The starting design is a 115-residue nanobody that sits against the strands and neighbouring loops of a surface-adhesin protein E-like domain-containing protein from an unclassified Thiobacillus. The target sequence may represent only one domain of that protein.

Target: MVNRLGFASLIAMSLYAITSQASEWKSIGTDDKGNIWAVDRASIVAEGNIVRSWTRIDFKEQQPYPPNGELIKHVLSVNVVNCDKHQIGVKASRLLRVDGSVITAHEDTDSNIQWQTVAPDTVVEKTMSYVCANAKKQK

Starting nanobody: QVQLVESGGGLVQAGGSLRLSCAASGFNLFMGFVYWYRQAPGKEREWVAAIISLVGSKEYADSVKGRFTISRDNAKNTVYLQMNSLKPEDTAVYYCYVSLFGDYWGQGTQVTVSA

Predicted starting complex, target first:
């Protein structure tokens, strides 16, 4: 019986290598409470006039999650940006404990995304500007 | 300067409805974690509802689930608590609380539900 695992393994390794690209977290800045905001540069993808990216907030001090008393250390979100209109929304998010385990997660349908014009001189504006500038480089 | 102003409290008969508002100034609620708390006389402050903008989730305490609805109007920088089927045990001072970018409490608004 010929072992076919060699071919499947090579094909899987090729697909796995393509799909397992390491994240590239870029620190965008620190907000007034000392929380660190970052974008995964490898995740920045333009889809029409919308740019999607993974964003992370690392809290300086853990934040309470009142529904069950858990302590939030990180927020991990999929942000969507309309670069032409200077608007941002959140497609999906997770609240994480200090050990990286998930407290809760949420995802909106595209029609339910709450778009917001971004205020000047904020870390959110810096995040938006960064992803808009770097979406062109992914081509 | 950040300020939170609650409104919409009052006296209502059991079974009635009220809508509370939490209007923010000096801070954009889109990125905030917004919570409603309440405190009845002689009791500890308890969590009622949350809307977490970064997560997009809405969460409710078991005692109000199905009767209360939290919502947000980004254009008005305001969060609402729609309270339906009110009961005397809902009588309390209701507080708006915002975290992320600071810890901010409103002054509270009184809700009194008569039998």
């Amino acid at each position: 019986m010929v072992n076919r695992l060699g071919f499947a393994s090579l094909i899987a390794m090729s697909l796995y290598a393509i799909t397992s690209q390491a994240s590239e977290w870029k620190s965008i800045g620190t907000d007034d409470k000392g929380n660190i905001w970052a974008v995964d540069r490898a995740s920045i993808v333009a889809e029409g006039n919308i740019v999607r990216s993974w964003t992370r907030i690392d809290f300086k001090e853990q934040q309470p999650y009142p529904p069950n008393g858990e302590l939030i250390k990180h927020v991990l979100s999929v942000n969507v940006v309309n670069c032409d209109k200077h608007q941002i929304g959140v497609k999906a998010s997770r609240l994480l404990r200090v050990d990286g385990s998930v407290i809760t997660a949420h995802e909106d349908t595209d029609s339910n995304i709450q778009w917001q014009t971004v205020a000047p001189d904020t870390v959110v504006e810096k995040t938006m500007s960064y992803v808009c500038a770097n979406a062109k480089k992914q081509k | 300067q950040v300020q939170l102003v609650e409104s919409g409290g009052g006296l209502v008969q059991a079974g009635g409805s009220l809508r509370l508002s939490c209007a923010a100034s000096g801070f954009n609620l889109f990125m905030g974690f917004v919570y409603w708390y309440r405190q009845a006389p002689g009791k500890e402050r308890e969590w009622v509802a949350a809307i977490i903008s970064l997560v997009g989730s809405k969460e409710y305490a078991d005692s109000v689930k199905g009767r209360f609805t939290i919502s947000r109007d980004n254009a008005k920088n305001t969060v609402y608590l729609q309270m339906n089927s009110l009961k005397p045990e809902d009588t309390a001072v209701y507080y708006c609380y915002v975290s992320l970018f600071g810890d901010y409490w409103g002054q509270g608004t009184q809700v009194t539900v008569s039998a």

Nothing here is measured: the structures and all effects on binding come from a model. Numbering runs sequentially along each chain rather than by an antibody scheme, and residues belong to the binder unless marked as the target's.

In CDR1, F30 lies against target I88 and Q116, and M31 against target W37 and V124. Y35, framework W47, and I52 and E59 of CDR2 gather around target P64 to P67, while L54, V55 and S57 cover the strands bearing target V75, S93, L95 and H106. From CDR3, L100 meets target F59, and F101 meets target D31 and W37. Each variant is built on, and compared with, the best design so far, called the template.

The first variant, N28P+S57D, replaces a CDR1 asparagine that grazes target Q116 and T117 and a CDR2 serine resting on target H106. Computed binding goes down. The model cannot place this variant reliably, so no contacts are available to explain the loss.

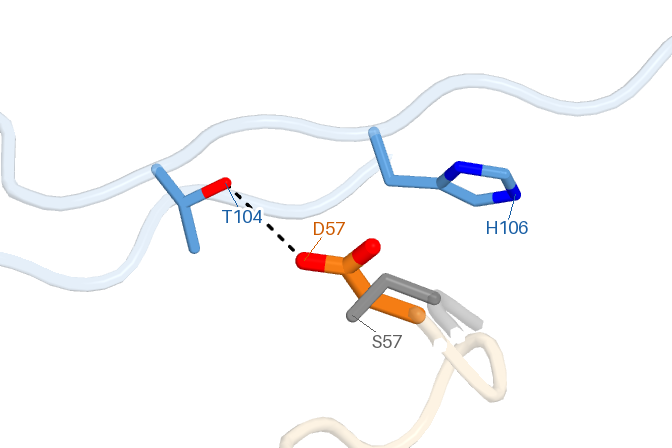
S57D near target T104 and H106, with the old side chain in gray, the new one in orange and target residues in blue. Throughout, dashed lines are the polar contacts of just the one model drawn; the text follows the consensus of the predictions, so the two can differ.

L54F+L100I exchanges two leucines: L54 contacts target V75 and bonds through its backbone to target S93, while L100 lies on target F59. The pair is predicted to be tolerated, without gain, and the template is kept. F54 touches target V75 and V90, and I100 still meets target F59, suggesting an even trade of hydrophobic contacts.

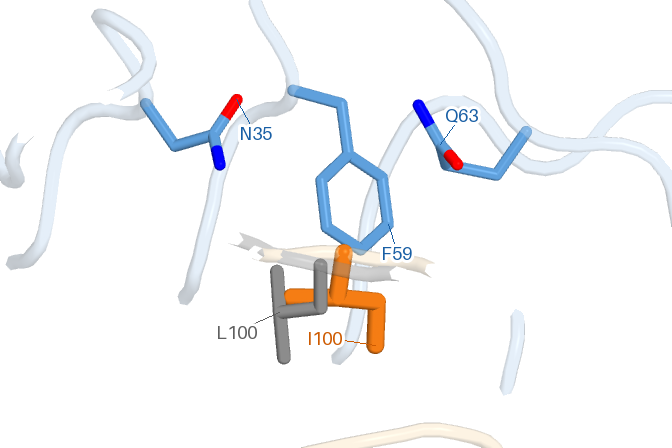
L100I beside target N35, F59 and Q63.

F30Y+Y35F adds a hydroxyl to the ring lying on target I88 and Q116, and removes one from the tyrosine that touches target P66 and hydrogen-bonds to the backbone of target P64. The predicted effect is negative. No dependable pose emerges; a polar group in hydrophobic surroundings or a lost hydrogen bond could be responsible.

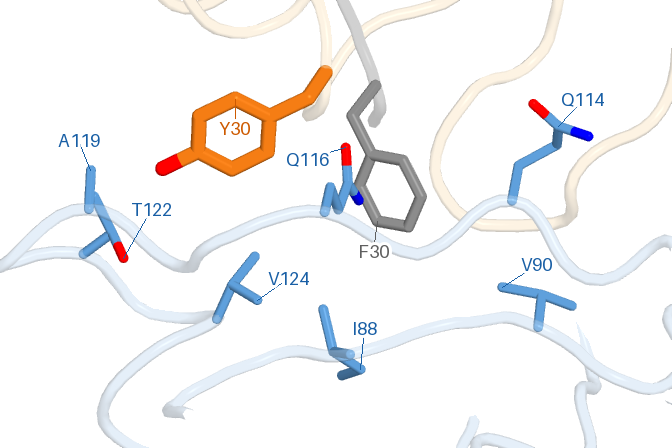
F30Y among target I88, V90, Q116 and V124.

S53G+S99Y alters two lightly engaged serines, one in CDR2 near target V90 and one in CDR3 near target Q63. Computed binding goes up, and the variant becomes the template. Y99 lies against target F59 and Q63 and hydrogen-bonds to target N35, whereas G53 only skims the surface. Elsewhere, V55, L100 and D103 gain contacts with target A92, W37 and K33, respectively, and F33 leaves target I72. The ring plausibly fills space that serine could not reach, although the glycine may also contribute.

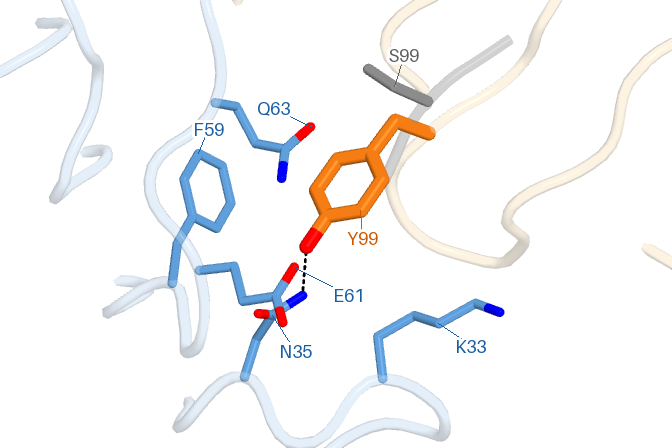
S99Y with target K33, N35, F59 and Q63.

S57I+Y99K puts isoleucine in place of the serine on target H106, and lysine in place of the ring on target F59 and Q63. This is predicted to be severely damaging, and the binder has no reliable placement. Losing the ring and bringing a positive charge near target K33 are possible causes, as is crowding at position 57.

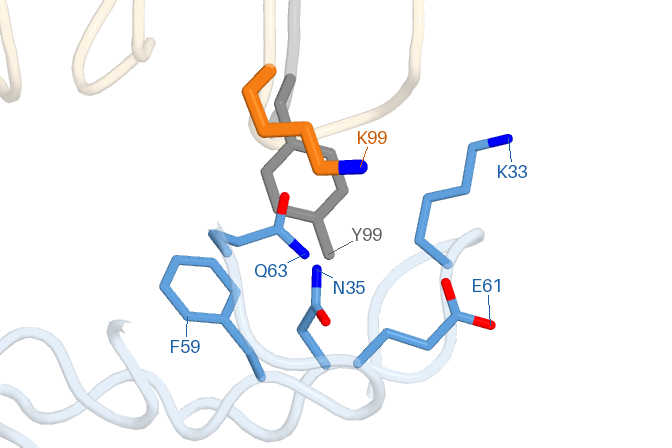
Y99K with target K33, F59, E61 and Q63.

L54N+V55H makes two CDR2 residues polar: the leucine contacts target I57, V75 and V90, and the valine target V90, A92 and H106. By the model, the variant is less likely to bind. N54 and H55 hydrogen-bond to the backbones of target Q114 and N112, respectively, but N54 retains only target V90 of leucine's three partners. The new polar contacts apparently do not repay the lost hydrophobic burial.

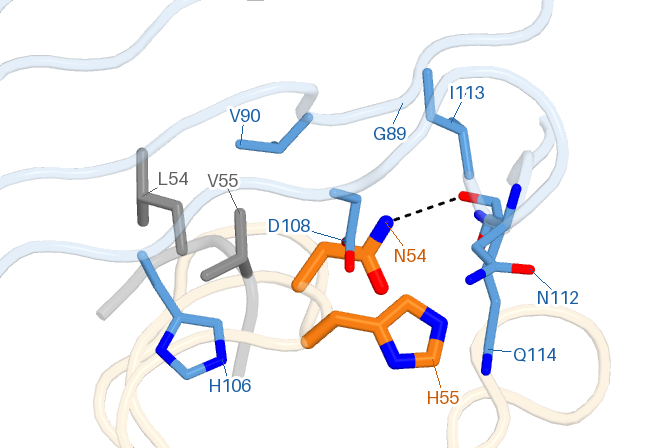
L54N+V55H near target V90, H106, D108, N112 and Q114.

G56N gives a side chain to a CDR2 glycine that has no lasting contact with the target. The substitution is expected to hurt. N56 merely brushes target H106, D108, N112 and Q114. Although F33 and V55 each gain a contact, L100 loses target I57 and D103 loses target K33, so accommodating asparagine in this template may cost CDR3 some of its fit.

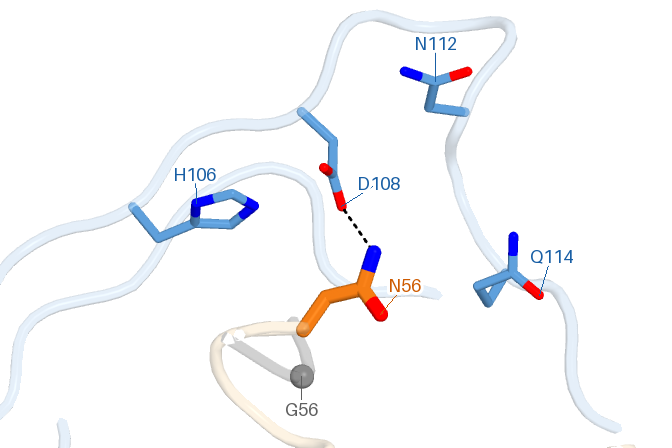
G56N facing target H106, D108, N112 and Q114.

S57T+F101K changes the serine on target H106 and the CDR3 phenylalanine lying against target W37 and V124. Computed binding falls. The binder shifts, and while T57 hydrogen-bonds to target S93, K101 hardly reaches target D32 and L54 leaves target V75 and V90. A charged chain is probably a poor replacement for a ring on this hydrophobic patch.

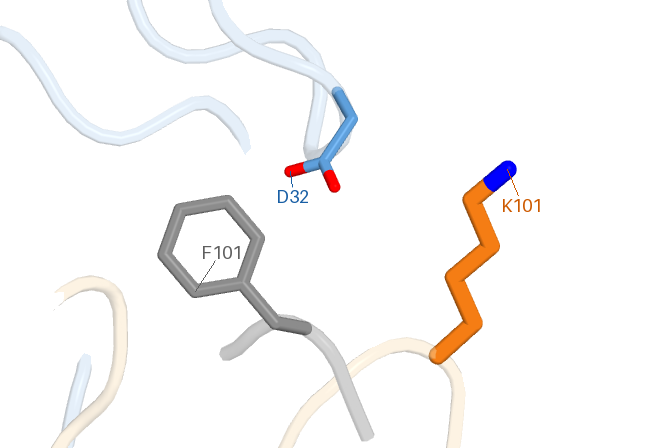
F101K near target D32, with the old binder laid onto the new pose.

N28G+Y99P removes the side chain grazing target Q116 and T117 and replaces the tyrosine that engages target N35, F59 and Q63. The predicted effect is strongly negative. With no trustworthy pose the reason is conjectural, but proline both removes the aromatic surface and restricts the CDR3 backbone.

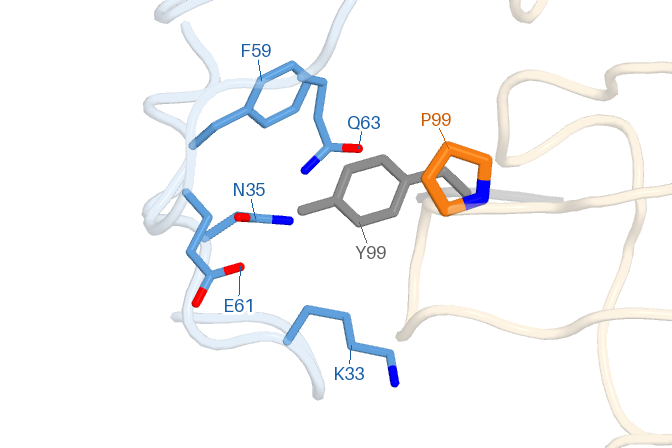
Y99P near target N35, F59 and Q63, with the variant laid onto the earlier design's pose.

V55A+G56N shortens the valine on target V90, A92 and H106 and again replaces the unengaged glycine. The combination is predicted to be advantageous and is carried forward. A55 keeps target A92 and makes a backbone hydrogen bond to target S93, while N56 now hydrogen-bonds to target D108. Since G56N alone is unfavorable, the alanine makes the difference, perhaps by leaving its neighbour room to approach the aspartate.

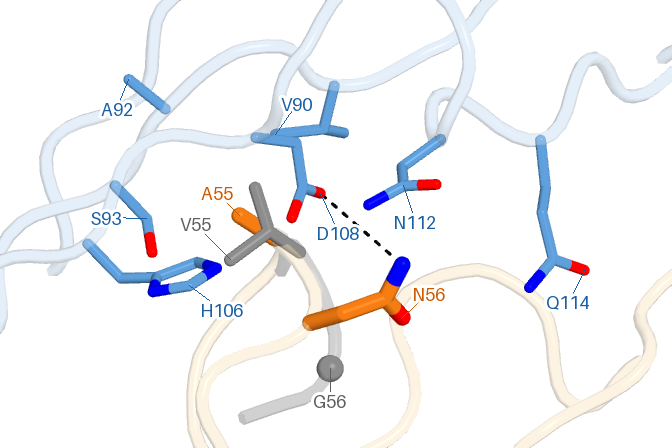
V55A+G56N with target A92, S93, H106 and D108.

S57R+Y99E introduces charges at the serine on target H106 and at the tyrosine now lying against target K33, F59 and Q63. Together they are expected to hurt. R57 stays on target H106 and adds hydrogen bonds to target S93 and T104, but E99 touches only target Q63 and P64. Losing the ring's contacts seems to outweigh whatever the arginine supplies.

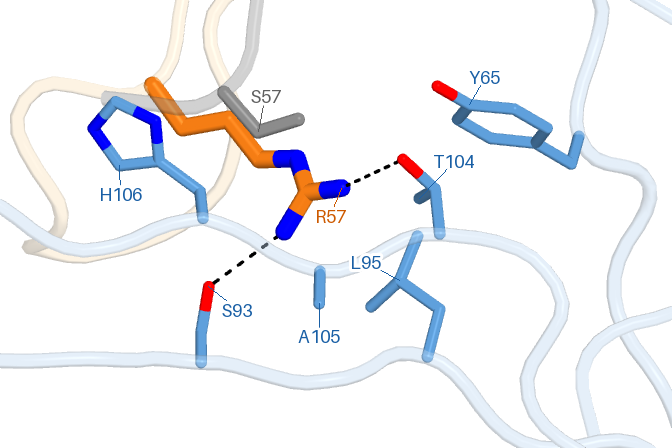
S57R beside target S93, T104 and H106.

N28Q adds one methylene to the CDR1 amide that skirts target Q116 and T117. By the model, this variant is more likely to bind, and it becomes the template. Q28 hydrogen-bonds to the backbone at target T117 and A119, and M31 picks up target I88. The extra length probably brings the amide within reach of the target loop.

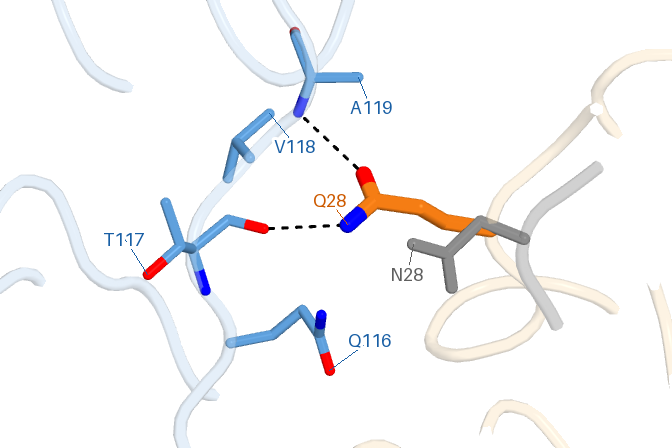
N28Q alongside target Q116, T117, V118 and A119.

E59Y replaces the CDR2 glutamate that lies along target Y65 and P67 and hydrogen-bonds to the former. Computed binding goes down. Y59 touches both residues but lacks the hydrogen bond, and M31 loses target I88. The carboxylate appears to be the better partner for the target's tyrosine.

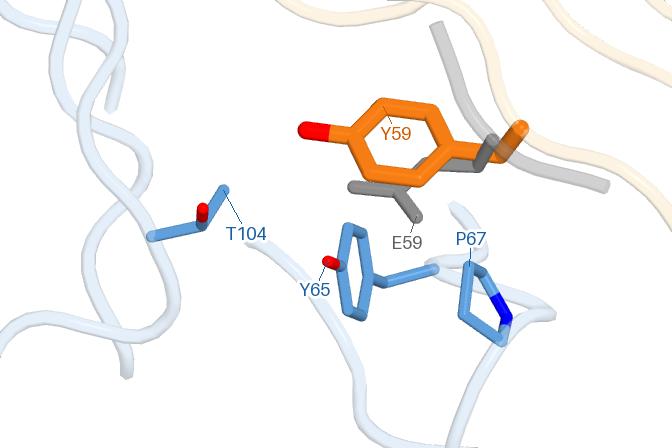
E59Y with target Y65, P67 and T104.

G102K+D103M changes two CDR3 residues beside target K33, which the glycine grazes and the aspartate holds in a salt bridge. The pair is predicted to be highly damaging. M103 has no stable contact, K102 remains at the edge of target K33, and L100 and F101 lose target W37 and V124, respectively. Exchanging attraction for repulsion near the target lysine may unsettle the loop.

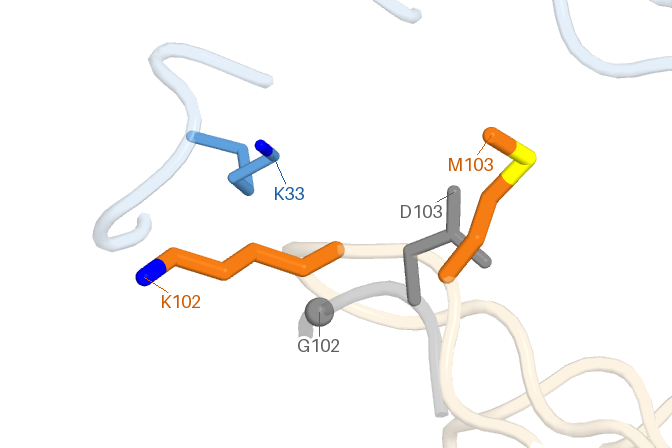
G102K+D103M near target K33, with the old binder laid onto the new pose.

I52K places a charge where a CDR2 isoleucine rests against target Y65 and L95. Computed binding drops sharply. K52 makes only glancing contact with target Y65, and the binder moves, taking M31 off target W37 and I88 and E59 off target P67. The likely cause is the cost of burying a charge in a hydrophobic site.

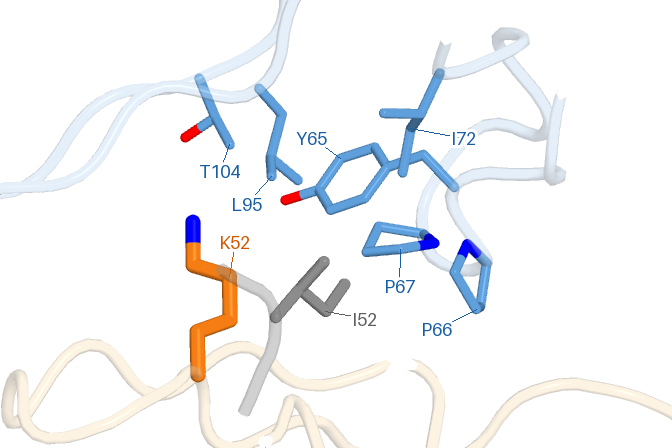
I52K among target Y65, P66, P67 and L95.

G53Y+L54V enlarges the glycine near target S93 and L95 and shortens the leucine on target I57, V75 and V90. Computed binding is essentially unchanged, so the template stays. Y53 takes over the leucine's partners and adds target S77 and S93, while V54 lies on target V90, A92 and S93. This surface can apparently be covered from either position to similar effect.

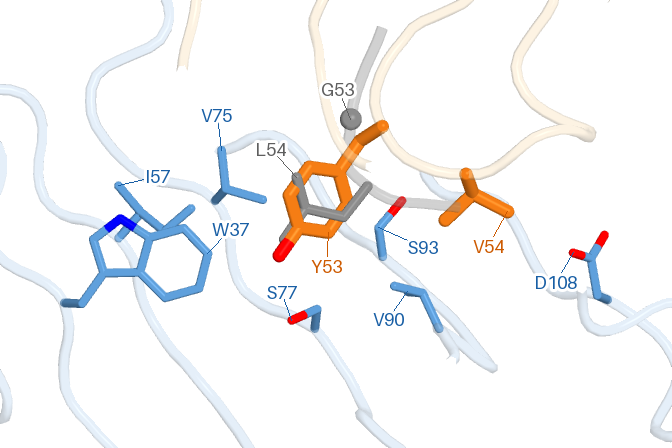
G53Y+L54V over target I57, V75, S77, V90 and S93.

G32N+Y99W changes a CDR1 glycine with no persistent contact, along with the tyrosine that lies on target K33, F59 and Q63 and hydrogen-bonds to target N35. The predicted effect is positive, and both substitutions are kept. W99 retains the three packing partners without the hydrogen bond, and N32 remains unengaged. The backbones of L100 and G102 now bond to target K33 and F30 gains target V118, although Q28, M31 and L100 each lose a contact. The larger ring may seat CDR3 better, but an indirect effect of N32 cannot be excluded.

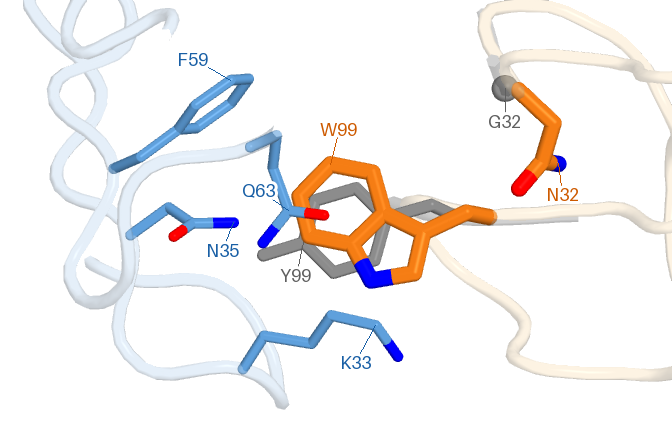
G32N+Y99W with target K33, N35, F59 and Q63.

This variant is the best design overall. It carries N28Q+G32N+S53G+V55A+G56N+S99W, its interface is modelled with confidence, and its computed binding is far above that of the start.

Final nanobody: QVQLVESGGGLVQAGGSLRLSCAASGFQLFMNFVYWYRQAPGKEREWVAAIIGLANSKEYADSVKGRFTISRDNAKNTVYLQMNSLKPEDTAVYYCYVWLFGDYWGQGTQVTVSA

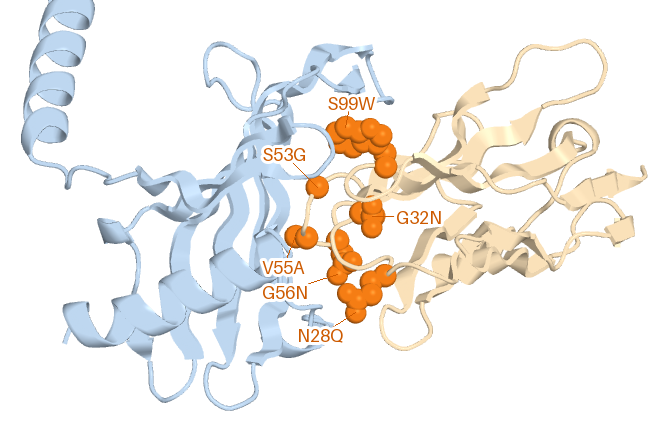
The whole final complex, with the target in pale blue, the binder in pale orange and side chains that differ from the start as orange spheres.

For this target, the predictions favor a broad hydrophobic interface with well-placed polar contacts around it. F30, M31 and F101 cover the region around target W37, I88, V90 and V124, and Y35 and W47 rest on target P66. Nonpolar side chains suit position 52, against target Y65 and L95, and position 54, where several shapes are tolerated in designs that keep target V75 and V90 covered. Position 99 appears to want a large aromatic ring against target F59 and Q63, though it is never varied alone. The favored polar residues are glutamine at 28 for the backbone of target T117, glutamate at 59 for target Y65, and asparagine at 56 for target D108, provided alanine precedes it.

The predictions argue most directly against lysine at 52 and tyrosine at 59. Paired substitutions also caution against charge or proline at 99, lysine at 101, polar residues at 54 and 55, and a more positive CDR3 beside target K33. Serine remains the safest choice at 57, although each of its replacements comes with a second substitution. Throughout, extra hydrogen bonds are expected to help mainly when the existing hydrophobic contacts are largely preserved.